The starting design is a nanobody (VHH) modelled against a largely helical surface of a tetratrico peptide repeat group 5 domain-containing protein from Alcaligenaceae. Nothing here was measured: all structures and binding effects are computational predictions.

Target sequence: MACDVLRVLAYAQLQNNQPGNALTLLTALGYLDGLDVRSRAMKALAQLRGGAPADALATLQEGTDKGEDMPLFNLIRAQAYMKQGQTTLARAAMQRFVSTRDRAPNLSPKR

Starting design: QVQLQESGGGLVQPGGSLRLSCAASGTLQNILFMGWYRQAPGKERELVASIDNLGSTIYAESVEGRFTISRDNVKNTLYLQMNSLKPEDTAMYYCRDFLFFSWGQGTQVTVSS

In silico complex, binder last:
């Protein structure tokens, strides 16, 4: 499916520190199929690394408004707030990131 | 798909040091965000440290100044240097990929006299 290819390519662009290319792919994915929580985190990371922290925050807020959450949302928020000079908000987001518990998969040994 | 294998745990006296390793393999190299979690008996799994593919690091307050996370992108290996170990650091330690929710099998660290 073309949308699966967009996800793989966007991840590869982030691995190679090409946030502009990743953002283009993830924006297209958003129009075609919508963003799941992982793809939303990747889009926000691309926006942040490409110098658009306000856009990254808005992208994450859209996910939060839909009930999406993952630990990486708060890490990206902390970095975005720091780039904006909003130290108090950055510290609060960082505290939420380090306080996050992850329950799944718990103690699944083989694999 | 990423497979993670922890190593380097063991028994150590308080004040001692250990270095944990996590080898990452599979189709993904240069993983974007990795980290270490730990789970003490009777407790939930908690974040210890994280690092991204550009070298930015985060530490839990309880380990800051004592633990150092690092990565070697050539070897695709994540490290946790643990100094000044305390009995409360006793736990199973797991490495993790934050995007794909992959976990390793864990390596036991026991700090006791």
């Amino acid at each position: 499916m073309a949308c699966d290819v967009l996800r793989v390519l966007a991840y590869a662009q982030l691995q190679n520190n090409q946030p502009g290319n990743a953002l283009t792919l993830l924006t297209a994915l958003g129009y075609l199929d919508g963003l799941d929580v992982r793809s939303r985190a990747m889009k926000a990371l691309a926006q942040l690394r490409g110098g658009a922290p306000a856009d990254a925050l808005a992208t994450l807020q859209e996910g939060t408004d839909k009930g999406e959450d993952m630990p990486l949302f708060n890490l990206i928020r902390a970095q975005a707030y720091m780039k904006q000079g909003q130290t108090t908000l950055a510290r609060a987001a960082m505290q939420r990131f380090v306080s996050t518990r992850d329950r799944a998969p718990n103690l699944s040994p083989k694999r | 798909q990423v497979q993670l294998q922890e190593s380097g745990g063991g028994l150590v006296q308080p004040g001692g040091s250990l270095r944990l390793s996590c080898a990452a393999s599979g189709t993904l190299q240069n993983i974007l965000f990795m980290g270490w979690y730990r789970q003490a008996p009777g407790k939930e799994r908690e974040l210890v440290a994280s690092i991204d593919n550009l070298g930015s690091t985060i530490y839990a307050e309880s380990v800051e100044g004592r633990f150092t996370i690092s990565r070697d992108n050539v070897k695709n290996t994540l490290y946790l240097q643990m100094n000044s170990l305390k009995p409360e650091d006793t736990a199973m330690y797991y490495c993790r990929d934050f995007l794909f929710f992959s976990w390793g099998q864990g390596t036991q660290v026991t700090v006791s006299s």

Numbering is sequential along each chain, not by an antibody scheme. CDR1 lies against target Y11, L14 and Q15 and extends F33 toward target L45, L72 and L75. CDR2 gathers around target R49, CDR3 covers target R38, M42 and M70, and the framework meets the target's C-terminal stretch, including F97 and D102. Each mutant is made from the best design so far, called the parent, and all mutations are in the binder.

## Mutant 1

With L32F/F33L, predicted binding drops sharply. In the parent's CDR1, L32 rests against target Y11, L14 and Q15, and F33 against target L45, L72 and L75. The mutant cannot be placed reliably. Both positions stay hydrophobic, suggesting that shape matters at one or both.

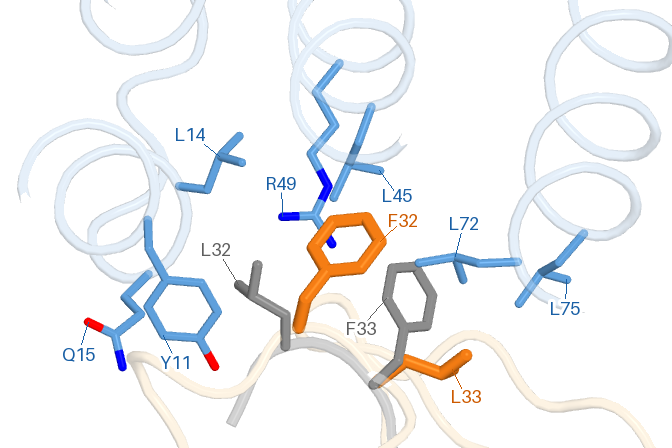
L32F/F33L laid onto the parent's pose, with old side chains gray, new ones orange and target residues, including Y11, L14, L45 and L72, blue. Dashes in these pictures mark polar contacts in a single prediction; a bond that most other predictions lack is treated as absent in the text.

## Mutant 2

The N53E/L99D mutant is predicted to bind far worse than the parent. N53 in CDR2 hydrogen-bonds to target R49, while L99 in CDR3 nestles among target Y11, R38, M42 and L72. No dependable binding mode emerges. Burying a carboxylate in place of leucine could be costly despite the nearby arginine, but neither mutation is isolated.

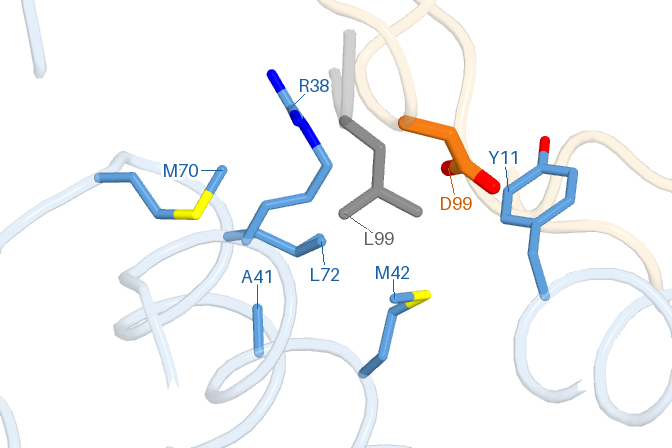
L99D laid onto the parent's pose among target Y11, R38, M42 and L72.

## Mutant 3

In terms of predicted binding, I31T/F101L is an improvement over the parent. CDR1 position 31 only grazes target Y11, and as threonine also grazes Q15. CDR3 position 101 leans on target M70 before and after. These similar contacts do not explain the gain. Both mutations are carried forward.

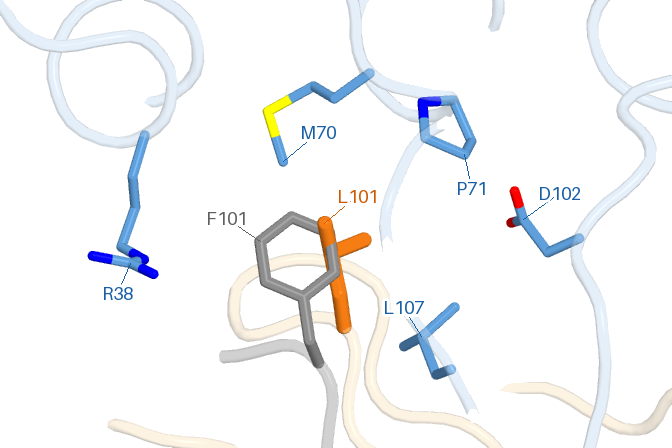
F101L beside target R38, M70 and P71.

## Mutant 4

Compared with the parent, the binder carrying L32Y/F33I/S102W shows a large loss of predicted affinity. It enlarges the residue against target Y11 and L14, removes the ring facing target L45, L72 and L75, and adds bulk at a CDR3 position with no persistent contact. Its placement is uncertain, and the cause cannot be assigned.

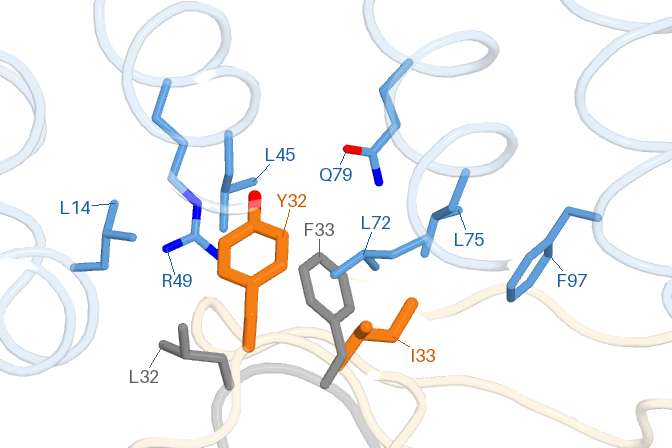
L32Y/F33I superposed on the parent's pose near target L14, L45, L72 and L75.

## Mutant 5

For N53D against the parent, the predicted advantage goes to the parent. Here N53 hydrogen-bonds to target R49 and to the backbone of target L14 and Q15. Aspartate forms a salt bridge with R49 but gives up the backbone bonds, probably because it lacks the amide's hydrogen-bond donor. Binder Q29 gains contact with target A12, while binder L54 loses target N17.

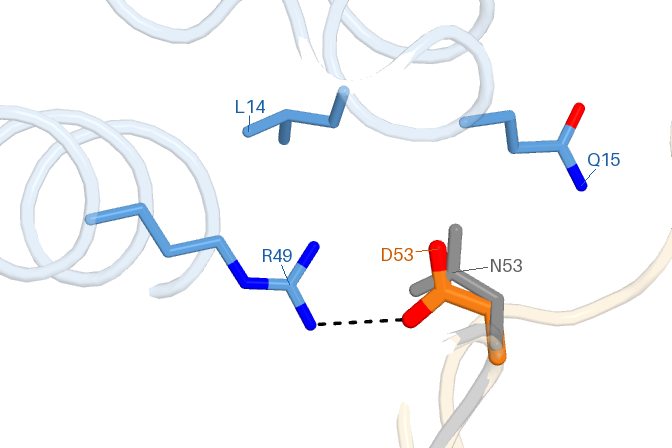
N53D with target L14, Q15 and R49.

## Mutant 6

With D52N/F98Y, modelled binding falls steeply. D52 in CDR2 forms a salt bridge with target R49, which the neutral asparagine hardly reaches. CDR3 position 98 stays against target F97 with either ring. The lost charge pair is the likelier cause, although a cost from the added hydroxyl cannot be excluded.

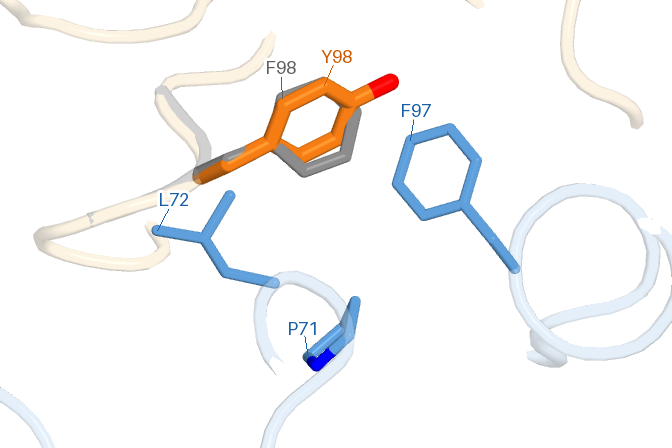
F98Y beside target P71, L72 and F97.

## Mutant 7

The N53V mutant is computed to bind much worse than the parent. Valine's branched, nonpolar side chain cannot reproduce the hydrogen bonds to target R49 and the L14 and Q15 backbone. This single change leaves no reliable pose, suggesting that the asparagine helps anchor the nanobody.

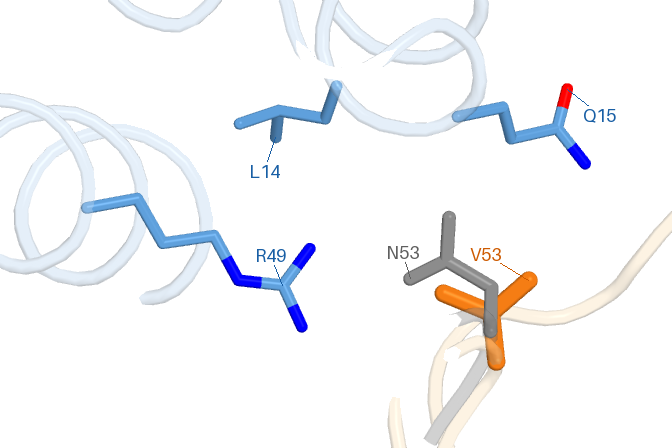
N53V near target L14, Q15 and R49.

## Mutant 8

For predicted binding, L32G/L54V/S102N is a large step backward. Glycine removes the side chain lying against target Y11, L14 and Q15, and valine shortens the CDR2 residue touching target N17 and R49. Binder S102 has no lasting contact to lose. Reduced packing is a plausible cause, but the mutant's pose is too uncertain to confirm it.

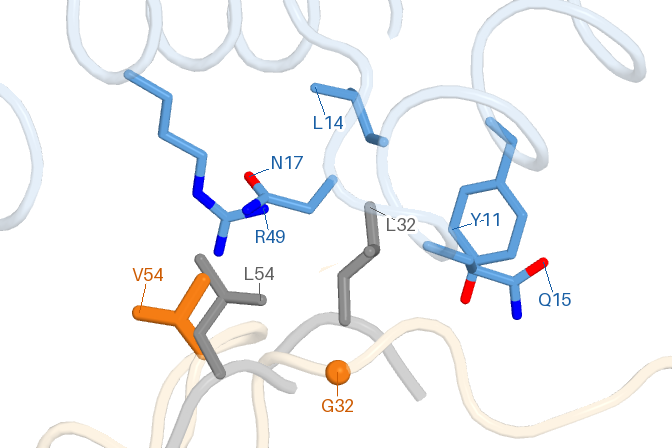
L32G/L54V laid onto the parent's pose with target Y11, L14, Q15, N17 and R49.

## Mutant 9

Relative to the parent, the binder carrying L54V alone loses predicted affinity. Valine keeps target R49 but no longer contacts N17, so leucine's reach appears useful. Elsewhere, binder L32 loses its backbone hydrogen bond to target Y11, and framework R45 gains contact with target P105.

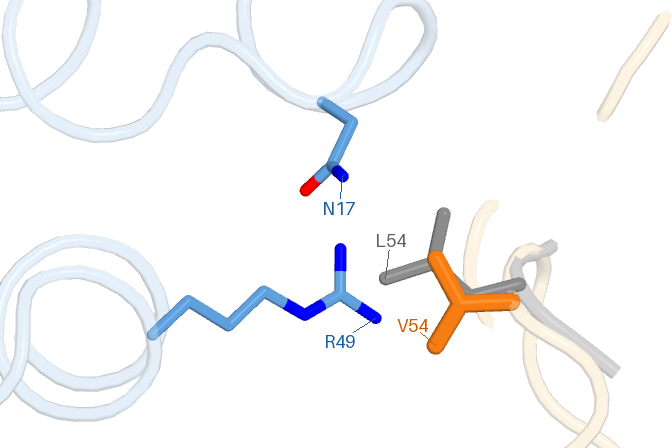
L54V with target N17 and R49.

## Mutant 10

S56K/R96K against the parent is a predicted tie. CDR2 position 56 only brushes target Q79 in either form. In CDR3, lysine preserves the salt bridge from position 96 to target D102 without arginine's packing, suggesting that charge is the main requirement. Framework E44 loses its packing against target R101. Neither mutation is kept.

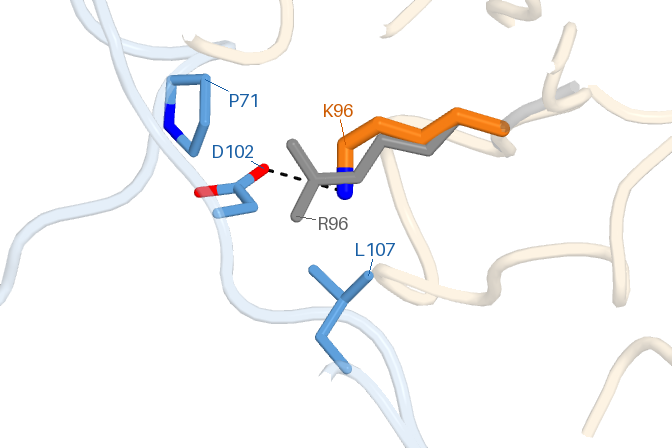
R96K near target P71, D102 and L107.

## Mutant 11

With N53Q, computed binding drops sharply. Glutamine retains the hydrogen bonds to target R49 and the L14 backbone but loses the one to the Q15 backbone. The extra methylene probably misplaces the amide, although this modest contact change does not fully explain so large a loss.

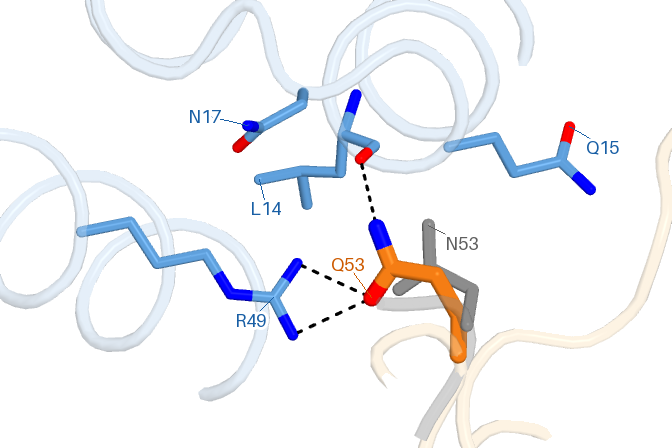
N53Q among target L14, Q15, N17 and R49.

## Mutant 12

The L32I/F33Y/F98L mutant is predicted to bind better than the parent. I32 still lies against target Y11, L14 and Q15, though without the backbone hydrogen bond to Y11. Y33 keeps a ring on target L45, L72 and L75 and adds a hydrogen bond to Q79. Binder L98 retains target F97 and also reaches L72. Tyrosine seems suited to a hydrophobic patch with a polar rim, but the gain cannot be credited to any one mutation. All three are carried forward.

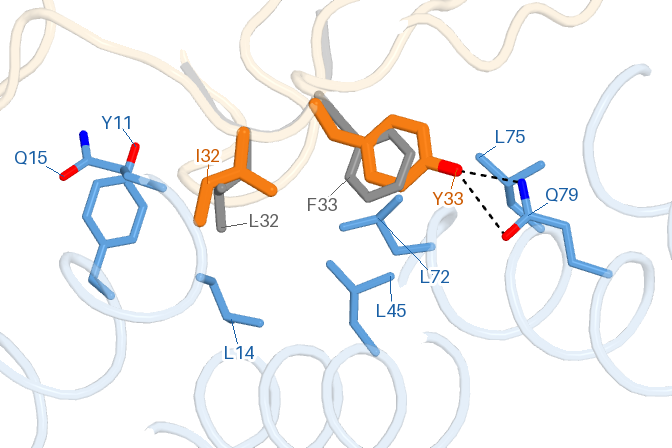
L32I/F33Y with target Y11, L14, L45, L75 and Q79.

## Mutant 13

In predicted binding, L99W is a major step backward. Tryptophan keeps leucine's contacts with target Y11, R38, M42 and L72 and adds A41 and L45. However, CDR1 loosens: L28 loses target Y11, N30 loses its backbone hydrogen bond to that residue, and I32 loses target Q15. The bulky indole may fit only by displacing the neighbouring loop.

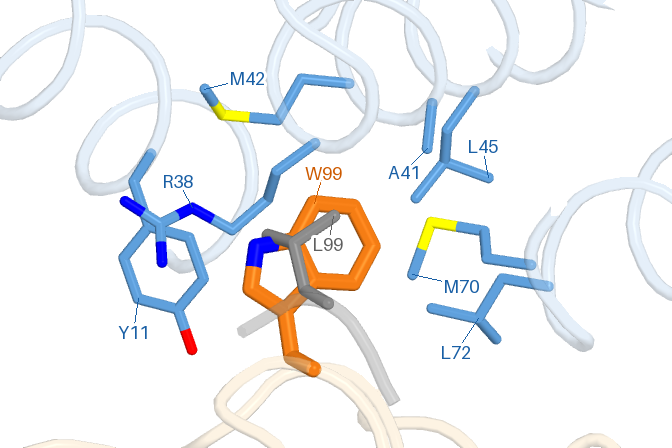
L99W among target Y11, R38, A41, M42, L45 and L72.

## Mutant 14

Compared with the parent, the binder carrying Q29G gains predicted affinity. Q29 in CDR1 has no consistent target contact in this parent. Glycine merely grazes target Q15, but neighbouring binder L28 gains a backbone hydrogen bond to it. Glycine's conformational freedom may let the loop settle more favorably. The mutation is carried forward.

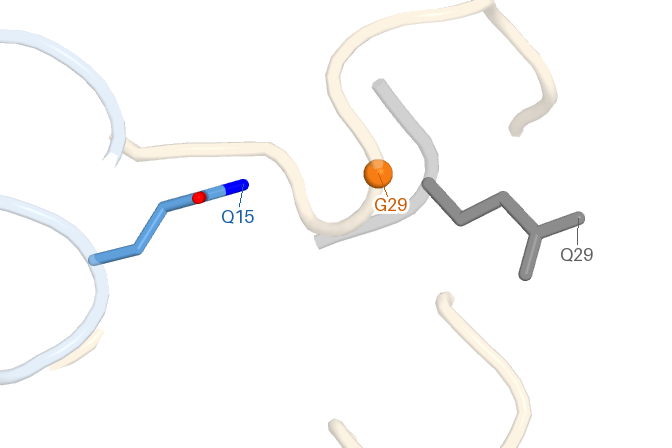
Q29G beside target Q15.

## Mutant 15

Between L54N and the parent, the prediction favors the parent. Leucine's packing against target N17 and R49 gives way to a hydrogen bond to N17. As with valine, the replacement engages only one of the pair, suggesting that covering both is worth more than the new polar contact.

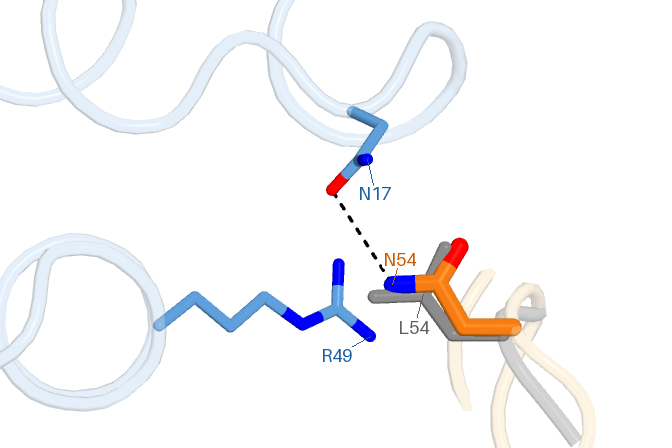
L54N with target N17 and R49.

## Mutant 16

With the reversion L101F, modelled binding drops. Both side chains rest on target M70, but binder S50 loses contact with target F97, so the larger ring may shift how the nanobody sits. This isolates a preference for leucine in the present parent and suggests that F101L contributed to mutant 3.

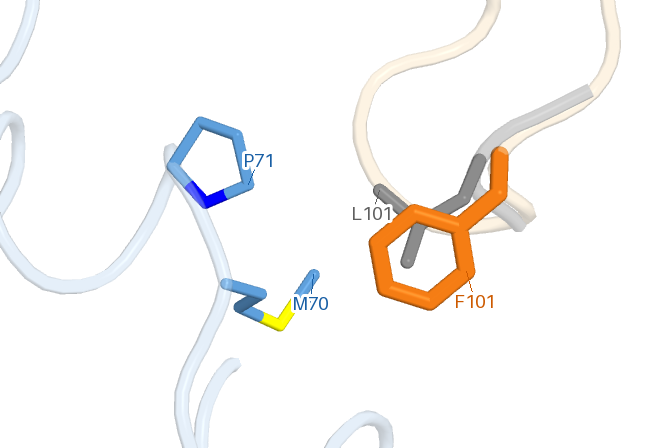
L101F beside target M70 and P71.

## Mutant 17

The I32W/L54E mutant is expected to bind far worse than the parent. It puts a large ring where I32 meets target Y11, L14 and Q15, and a charge where L54 covers target N17 and R49. No trustworthy complex results. Crowding and lost nonpolar packing are both plausible, but cannot be separated.

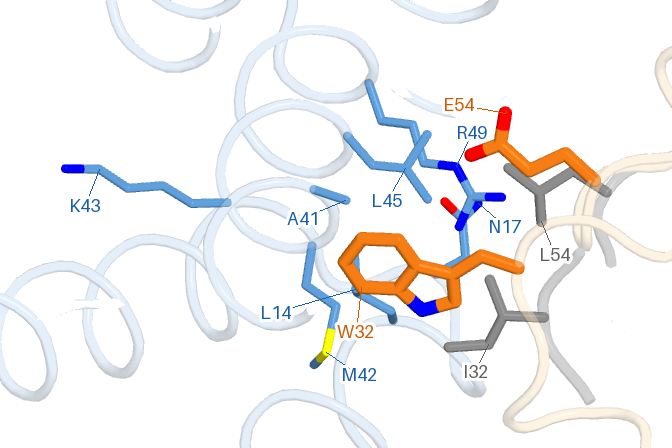
I32W/L54E laid onto the parent's pose near target L14, N17, L45 and R49.

## Final design and target preferences

The best design is mutant 14, which carries Q29G/I31T/L32I/F33Y/F98L/F101L and is predicted to bind far better than the start, with a confidently modelled interface.

Final sequence: QVQLQESGGGLVQPGGSLRLSCAASGTLGNTIYMGWYRQAPGKERELVASIDNLGSTIYAESVEGRFTISRDNVKNTLYLQMNSLKPEDTAMYYCRDLLFLSWGQGTQVTVSS

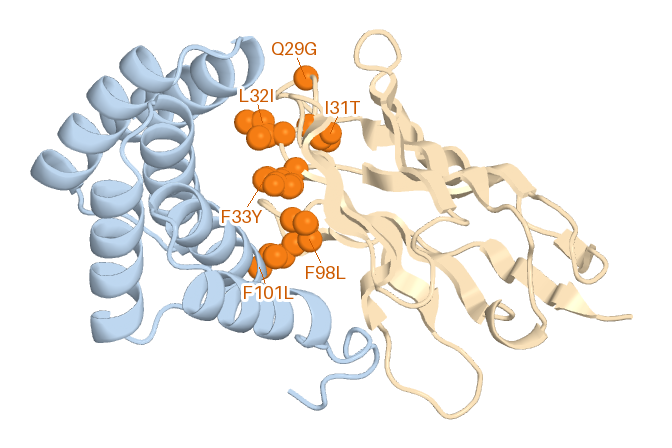
The final complex, with the target pale blue, the binder pale orange and side chains that differ from the start as orange spheres.

The predictions favor a precise CDR2 arrangement around target R49: an acidic D52 for the salt bridge, N53 to link R49 with the target's L14 and Q15 backbone, and L54 to span target N17 and R49. Binder position 96 appears to need a positive charge opposite target D102, while framework E44, L47 and W103 contact the surrounding stretch.

Elsewhere they favor closely sized hydrophobic side chains on the binder: isoleucine or leucine at 32, an aromatic ring at 33 (where tyrosine also reaches target Q79), and leucines at 98, 99 and 101 against target F97, M42 and M70, respectively. Glycine is preferred to glutamine at 29, where the loop binds through its backbone.

The predictions disfavor aspartate, valine or even glutamine at 53, shorter or polar replacements at 54, tryptophan at 99 and phenylalanine at 101. On the weaker evidence of combined mutations, they also argue against aromatics or glycine at 32, aliphatic residues at 33, neutralizing D52 and placing an acid at 99. A new salt bridge or extra packing is not expected to help when it costs the contacts around target Y11, L14 and Q15.